# Substitutions in a minibinder against a PilZ domain protein

The starting design is a 79-residue helical minibinder that rests its third and fourth helices on the strands and loops of a PilZ domain-containing protein from Gammaproteobacteria. All structures and binding outcomes here are computed, not measured.

Target: MSRRDSNPPSSAHDAGSREARRAARRHVVEPMQVSNTMTEQVIGRVGNVSETGMLLIASVPLVEDALYQLRFSIRDARGREQAMNVGAHLLWLSQANTPGQSFAGLRFLTLDSAAREALAAWVAAAGTAAR

Starting binder: MSATEELLKLVLLEISEEEIEEKLKPIFEKYGLNEDQRRIVFNIVSVYRERSKRGGKNAIYDIYKKIGRDLSRIPQVEQ

The predicted pose of the binder on its target:
């Protein structure tokens, strides 16, 4: 299920080798909000996410190549909510068709091993869910 | 000395990663940074250290500007 939307739009092929390894991605249809923990403002919602990065559907202006500290929540198989606090590098921006929205490709920087494991399991669970 | 200049010094310093963490502690205390803010400051130093190693002196001004931009998202640093 790899698609162009998980990669930077142009020369990403020659960029980060970790992203080129094509970590599994979970496509999120529910409105899963992402906030900037520095400002406590919601900046958008998850489009898709992997253990190494995210496609953010941004609802506020963002800055390409900037660093952010973000929070979003995942819900494990038992229905428990678990907050993900991640440092992220905004690799690219692309305007969406909807005014005031953009797509942002983010690479996770700071994600401890427990959070990484929880995120990876949550992403993998989408592949096994009967939907 | 501004926070931008403080971080730029760490970006350019030829020291180990462990020493970076130690040198960041007084900065964390000086500005009263919370855990999320400490994370972004650490990431600023880490990302731009790698960039400076590849770009040399031609990248320094660009790095300085980007540190300032990234720090401007931390209220305690902008006075």
């Amino acid at each position: 299920m790899s698609r162009r939307d998980s990669n930077p739009p142009s020369s990403a092929h020659d960029a980060g080798s970790r992203e080129a390894r094509r970590a599994a991605r979970r496509h999120v249809v529910e409105p899963m909000q992402v906030s900037n923990t520095m400002t406590e403002q919601v900046i958008g919602r998850v489009g898709n996410v992997s253990e190494t990065g995210m496609l953010l559907i941004a609802s506020v202006p963002l800055v390409e190549d900037a660093l952010y500290q973000l929070r979003f929540s995942i819900r494990d198989a038992r229905g428990r909510e678990q907050a993900m606090n991640v440092g992220a590098h905004l690799l690219w921006l692309s305007q969406a068709n909807t005014p005031g929205q953009s797509f942002a490709g983010l690479r996770f920087l700071t994600l401890d091993s427990a959070a990484r494991e929880a995120l990876a399991a949550w992403v993998a669970a989408a592949g096994t869910a009967a939907r | 000395m501004s926070a931008t200049e403080e971080l730029l010094k760490l970006v350019l310093l030829e020291i180990s990663e462990e020493e970076i963490e130690e040198k960041l502690k007084p900065i964390f205390e000086k500005y009263g940074l919370n855990e999320d803010q400490r994370r972004i400051v650490f990431n600023i130093v880490s990302v731009y250290r790698e960039r400076s190693k590849r770009g040399g002196k031609n990248a320094i001004y660009d790095i300085y500007k980007k540190i300032g931009r990234d720090l401007s998202r931390i209220p305690q640093v902008e006075q």

On helix 3, binder Ile44 and Val47 cover target Leu67, while binder Gln37 meets target Met38. Binder Arg51 and Lys66 form salt bridges with target Asp65. Each mutant is compared with the template, the best design so far.

## Arg73Glu

Q: Binder Arg73, on helix 4, grazes target Met38, Val63 and Ala66 through Tyr68. Does Arg73Glu strengthen or weaken the complex?

A: The prediction is that it weakens it. No reliable pose emerges, though a negative charge may sit poorly near target Glu64 and Asp65.

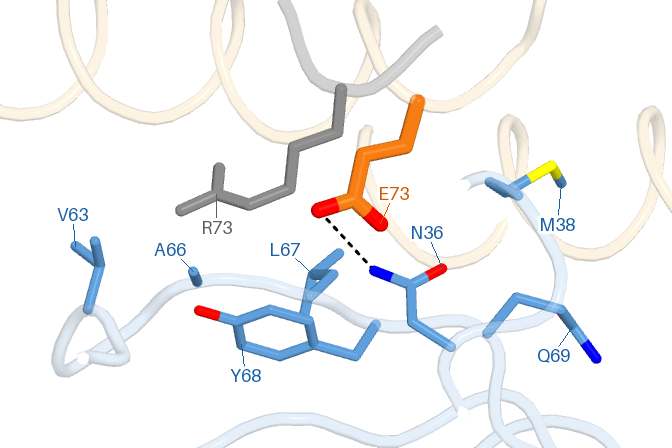
Arg73Glu, with the old side chain gray, the new one orange, and target residues including Met38, Leu67 and Tyr68 blue. Each close-up shows one of several predicted models, with close polar atoms joined by dashes; the text goes by what most predictions agree on, which may be fewer bonds.

## Ile40Arg

Q: Binder Ile40, on helix 3, lies against target Gln69. Does Ile40Arg hurt binding?

A: Yes, predicted binding suffers badly. The mutant cannot be placed with confidence; burying a charge near target Met38 and Leu67 is probably costly.

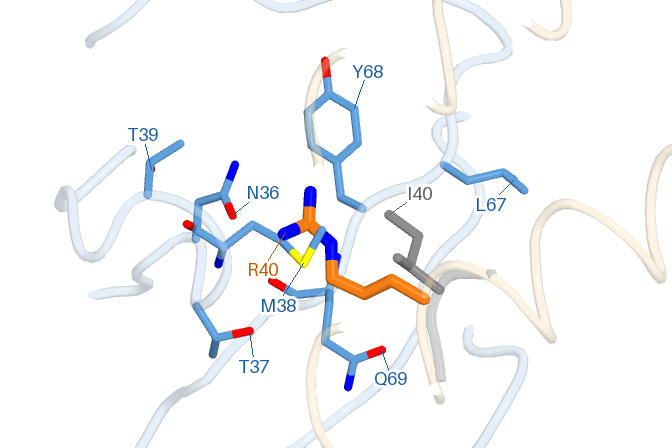
Ile40Arg laid onto the template's pose, with target Met38, Leu67 and Gln69.

## Gln37Tyr

Q: Binder Gln37, on helix 3, leans on target Met38. How would binding shift with Gln37Tyr?

A: It is expected to weaken. The ring may be too bulky here, but the pose is too uncertain to tell.

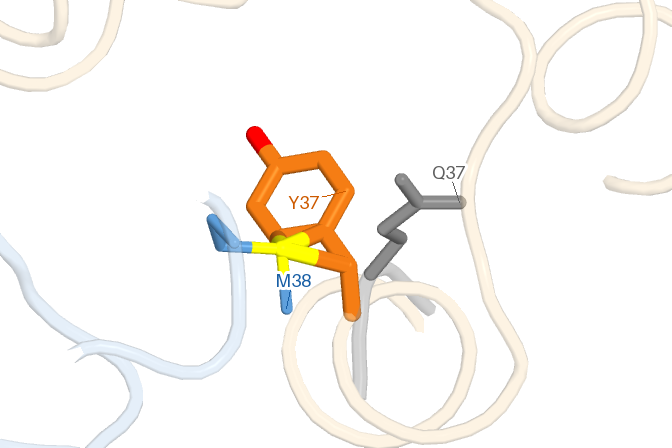
Gln37Tyr beside target Met38.

## Tyr48Val

Q: Binder Tyr48, on helix 3, only brushes target Asp65 and Leu67. Does Tyr48Val sacrifice binding strength?

A: Yes, much of the predicted strength goes, and no dependable pose remains. Such light contacts do not explain this; the ring may brace the binder's own helices.

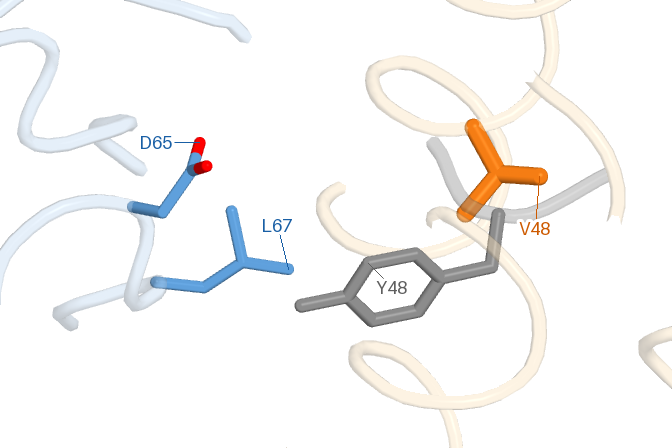
Tyr48Val with target Asp65 and Leu67.

## Arg69Asp

Q: Binder Arg69, on helix 4, hydrogen-bonds to the target's Asp65 backbone and touches its Ala66. Is Arg69Asp tolerated without loss of affinity?

A: No, modelled affinity falls sharply. The pose is unresolved, but aspartate cannot donate that bond and probably repels the target's acidic Glu64 and Asp65.

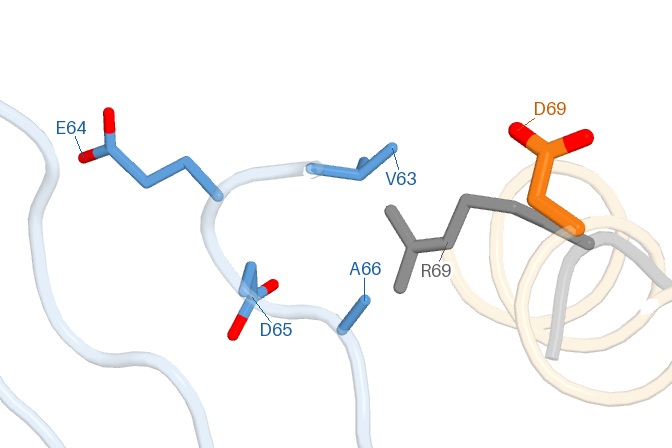
Arg69Asp laid onto the template's pose, with target Glu64, Asp65 and Ala66.

## Ile27Phe

Q: Binder Ile27, on helix 2, has no lasting target contact. Does Ile27Phe strengthen or weaken the complex?

A: It strengthens the modelled complex and joins the template. Phe27 also stays off the target, but binder Arg69 gains a hydrogen bond to the target's Glu64 backbone. The effect looks indirect, perhaps through the binder's internal packing.

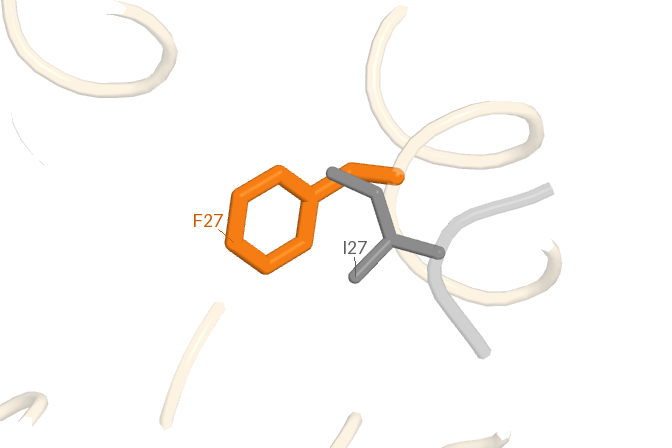
Ile27Phe, with no target residue near enough to draw.

## Arg39Lys

Q: Binder Arg39, on helix 3, rests on target Gln69. Does Arg39Lys hurt binding?

A: No, it is predicted to help, and it is carried forward. Lys39 keeps that contact, and binder Asp36 gains a hydrogen bond to target Asn85. Lysine's own contacts do not explain the improvement.

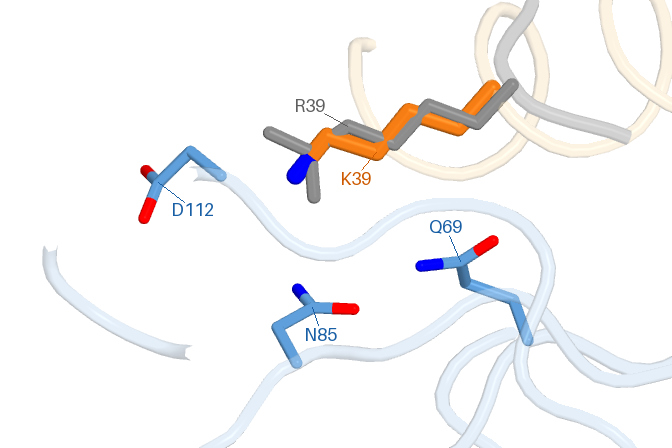
Arg39Lys with target Gln69, Asn85 and Asp112.

## Ile40Phe

Q: Binder Ile40 now sits against target Met38, Leu67 and Tyr68. How would binding shift with Ile40Phe?

A: It is expected to strengthen greatly, and the template takes it on. Phe40 keeps those partners and reaches target Gln69, while binder Tyr48 and Asp70 settle against target Leu67, Asp70 also bonding to its backbone. The longer nonpolar side chain probably fills this patch better. That apparently outweighs losing the hydrogen bonds to target Thr37 and Glu64 and the packing of binder Lys39.

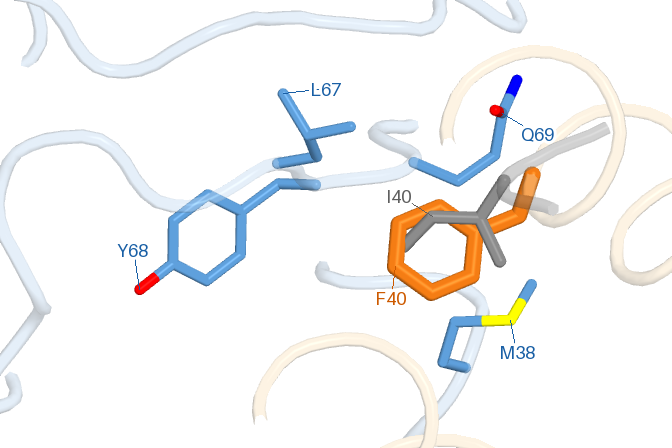
Ile40Phe with target Met38, Leu67, Tyr68 and Gln69.

## Arg73Gln

Q: Binder Arg73 now contacts target Met38 and Tyr68 and hydrogen-bonds to the target's Leu67 backbone. Does Arg73Gln sacrifice binding strength?

A: No, computed strength improves, and this mutant becomes the template. Gln73 retains those interactions and adds a hydrogen bond to target Asn36. Its neutral amide both donates and accepts hydrogen bonds, which may be why it suits a site where glutamate does not.

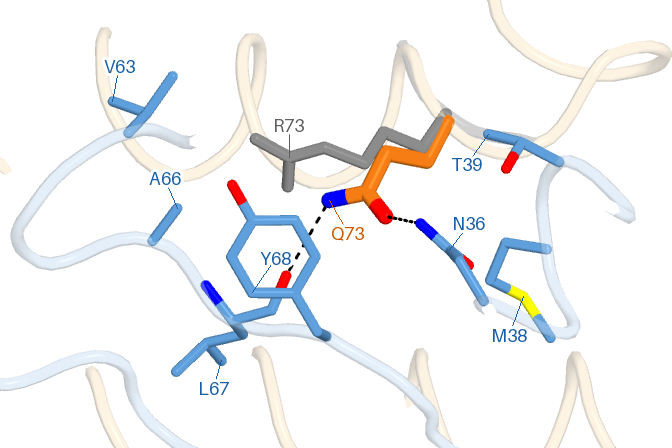
Arg73Gln with target Asn36, Met38, Leu67 and Tyr68.

## Lys39Arg

Q: Binder Lys39 now only skims target Gln69 and Asn85. Is the reversal Lys39Arg tolerated without loss of affinity?

A: Yes, predicted affinity is about unchanged, and Lys39 stays. Arginine is just as peripheral, so lysine's earlier advantage seems to depend on the surrounding residues.

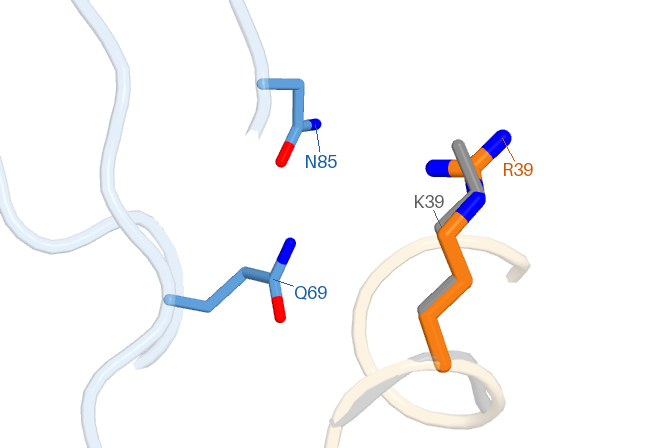
Lys39Arg with target Gln69 and Asn85.

## Asp36Asn

Q: Binder Asp36, on helix 3, hydrogen-bonds to target Asn85. Does Asp36Asn strengthen or weaken the complex?

A: It does neither in the prediction, so the template stands. Asparagine keeps the bond, adds another to target Thr37 and touches target Met38. The negative charge appears dispensable.

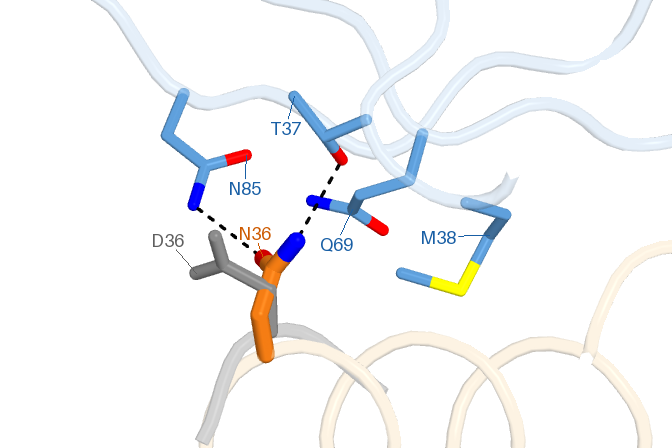
Asp36Asn with target Thr37, Met38 and Asn85.

## Gln73Leu

Q: Binder Gln73 bonds to the target's Asn36 and Leu67 backbone while touching its Met38 and Tyr68. Does Gln73Leu hurt binding?

A: Yes, modelled binding suffers. Leucine keeps only the contact with target Met38. It is similar in size to glutamine, so the missing hydrogen bonds are the likely cause.

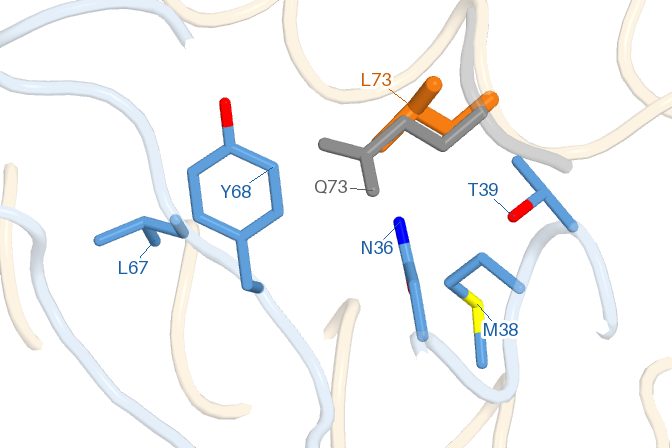
Gln73Leu with target Asn36, Met38, Leu67 and Tyr68.

## Asp36Ser

Q: How would binding shift if binder Asp36, bonded to target Asn85, underwent Asp36Ser?

A: It is not expected to shift, and Asp36 remains. Serine hydrogen-bonds to target Thr37 and Asn85, so a small hydroxyl seems an adequate replacement.

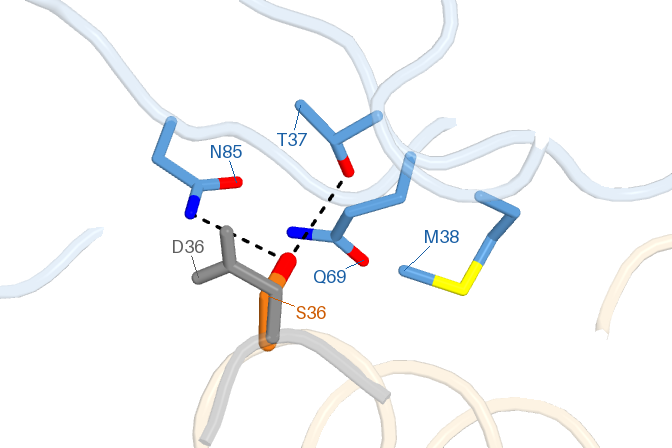
Asp36Ser with target Thr37 and Asn85.

## Phe40Met

Q: Binder Phe40 spans target Met38, Leu67, Tyr68 and Gln69. Does Phe40Met sacrifice binding strength?

A: No, predicted strength is preserved, though the template keeps Phe40. Methionine covers the same patch except target Gln69, suggesting that nonpolar reach matters more than an aromatic ring.

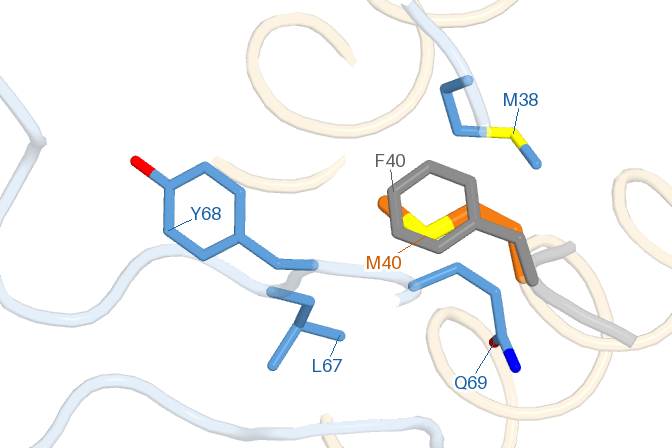
Phe40Met with target Met38, Leu67, Tyr68 and Gln69.

## Arg51Met

Q: Binder Arg51, on helix 3, forms a salt bridge with target Asp65. Is Arg51Met tolerated without loss of affinity?

A: Yes, computed affinity holds level, leaving the template unchanged. Met51 loses the bridge and just grazes target His89. Binder Lys66 may be partner enough for target Asp65.

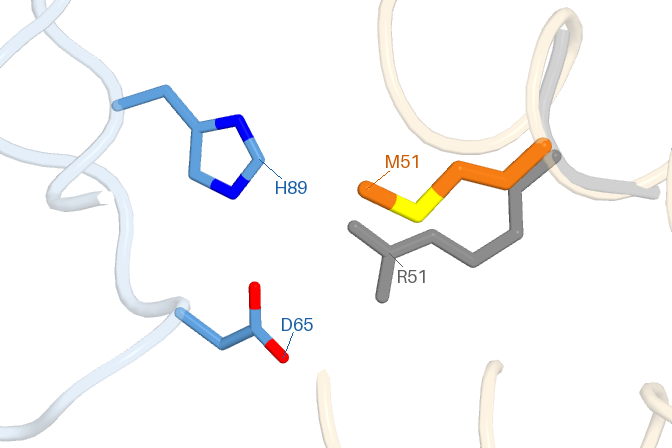
Arg51Met with target Asp65 and His89.

## Asp70Ile

Q: Binder Asp70, on helix 4, touches target Leu67 and hydrogen-bonds to its backbone. Does Asp70Ile strengthen or weaken the complex?

A: It weakens the predicted complex. Ile70 lies against target Ala66 and Leu67 without the bond, and binder Arg69 lets go of target Asp65 and Ala66. Binder Tyr48 gains a bond to the target's Asp65 backbone, and binder Gln73 trades target Met38 for Thr39. These gains apparently cannot replace helix 4's polar grip on the strand.

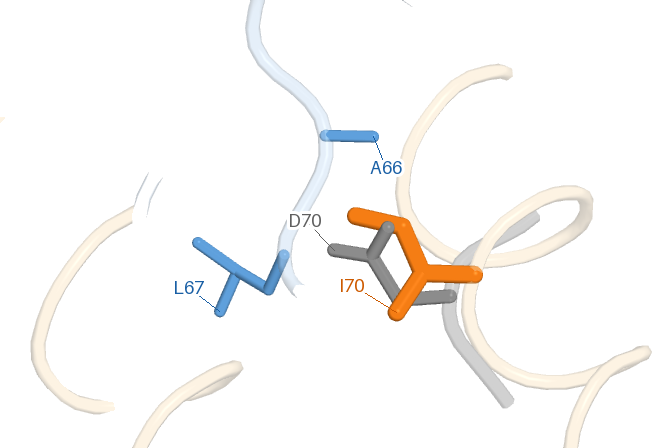
Asp70Ile with target Ala66 and Leu67.

## Val47Leu

Q: Binder Val47, on helix 3, nestles against target Leu67 and Leu109. Does Val47Leu hurt binding?

A: No, it is modelled as essentially neutral and is not adopted. Leu47 keeps target Leu67 and exchanges target Leu109 for His89, probably an even trade.

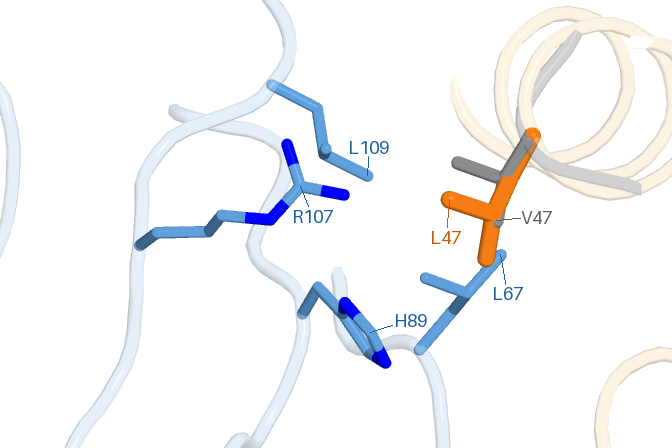
Val47Leu with target Leu67, His89 and Leu109.

## Val47Gln

Q: How would binding shift with Val47Gln at that same contact with target Leu67 and Leu109?

A: No real shift is predicted, so Val47 stays. Glutamine keeps both partners and hydrogen-bonds to target Arg107, which may offset the cost of putting an amide beside leucines.

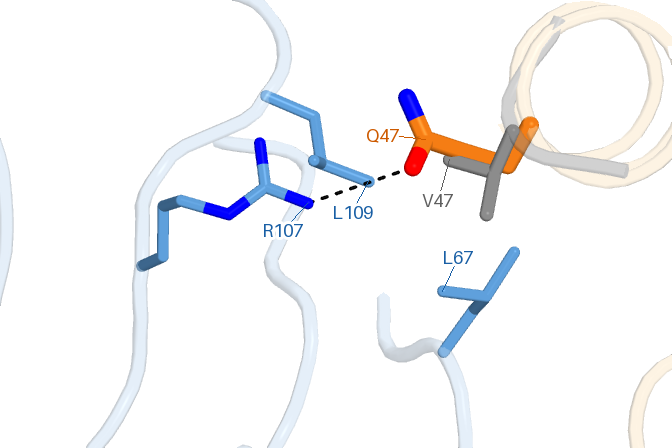
Val47Gln with target Leu67, Arg107 and Leu109.

## Asp36Leu

Q: Binder Asp36 still bonds to target Asn85. Does Asp36Leu sacrifice binding strength?

A: No, computed strength is about the same, and the template holds. Leucine rests on target Thr37 and Asn85, while binder Gln73 moves from target Met38 to Thr39. Even the hydrogen bond seems optional here.

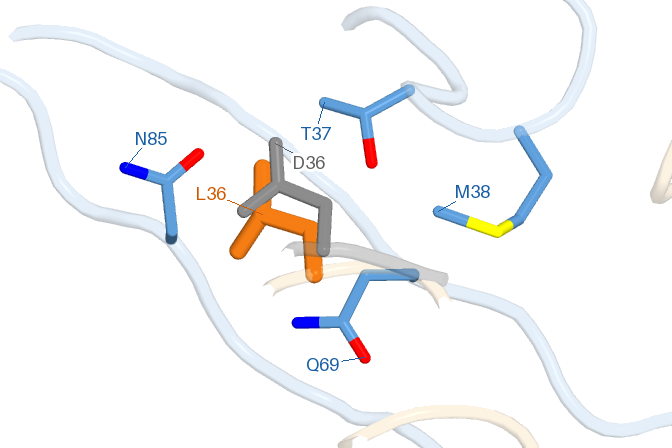
Asp36Leu with target Thr37, Met38 and Asn85.

## What this target wants from a binder

The best design carries Ile27Phe, Arg39Lys, Ile40Phe and Arg73Gln. It is predicted to bind far better than the start, with a confidently modelled interface.

Final binder: MSATEELLKLVLLEISEEEIEEKLKPFFEKYGLNEDQRKFVFNIVSVYRERSKRGGKNAIYDIYKKIGRDLSQIPQVEQ

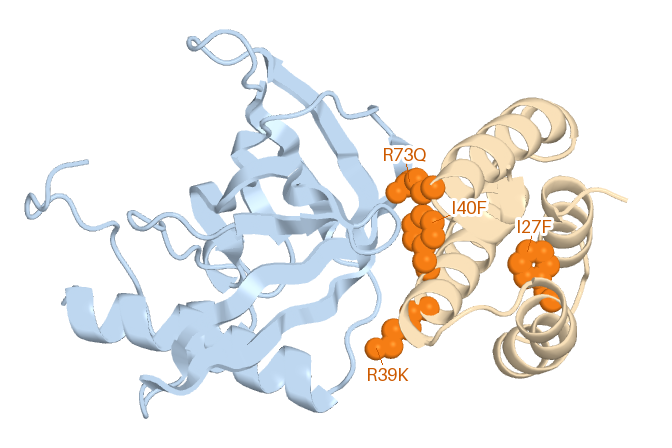
The final complex, with the target pale blue, the binder pale orange and side chains that differ from the start as orange spheres.

On helix 3, the predictions favor a long nonpolar side chain at binder position 40, phenylalanine or methionine, over target Met38, Leu67 and Tyr68. On helix 4, they favor binder Arg69, Asp70 and Gln73, polar side chains that hydrogen-bond to the target's backbone at Asp65 and Leu67. Binder Phe27 and Tyr48 are also preferred, possibly as structural support.

Binder positions 36, 47 and 51 accept every replacement tried, and position 39 takes lysine or arginine in the final setting. The predictions argue against arginine at binder position 40, acids at 69 or 73, tyrosine at 37, valine at 48, and nonpolar replacements at 70 or 73.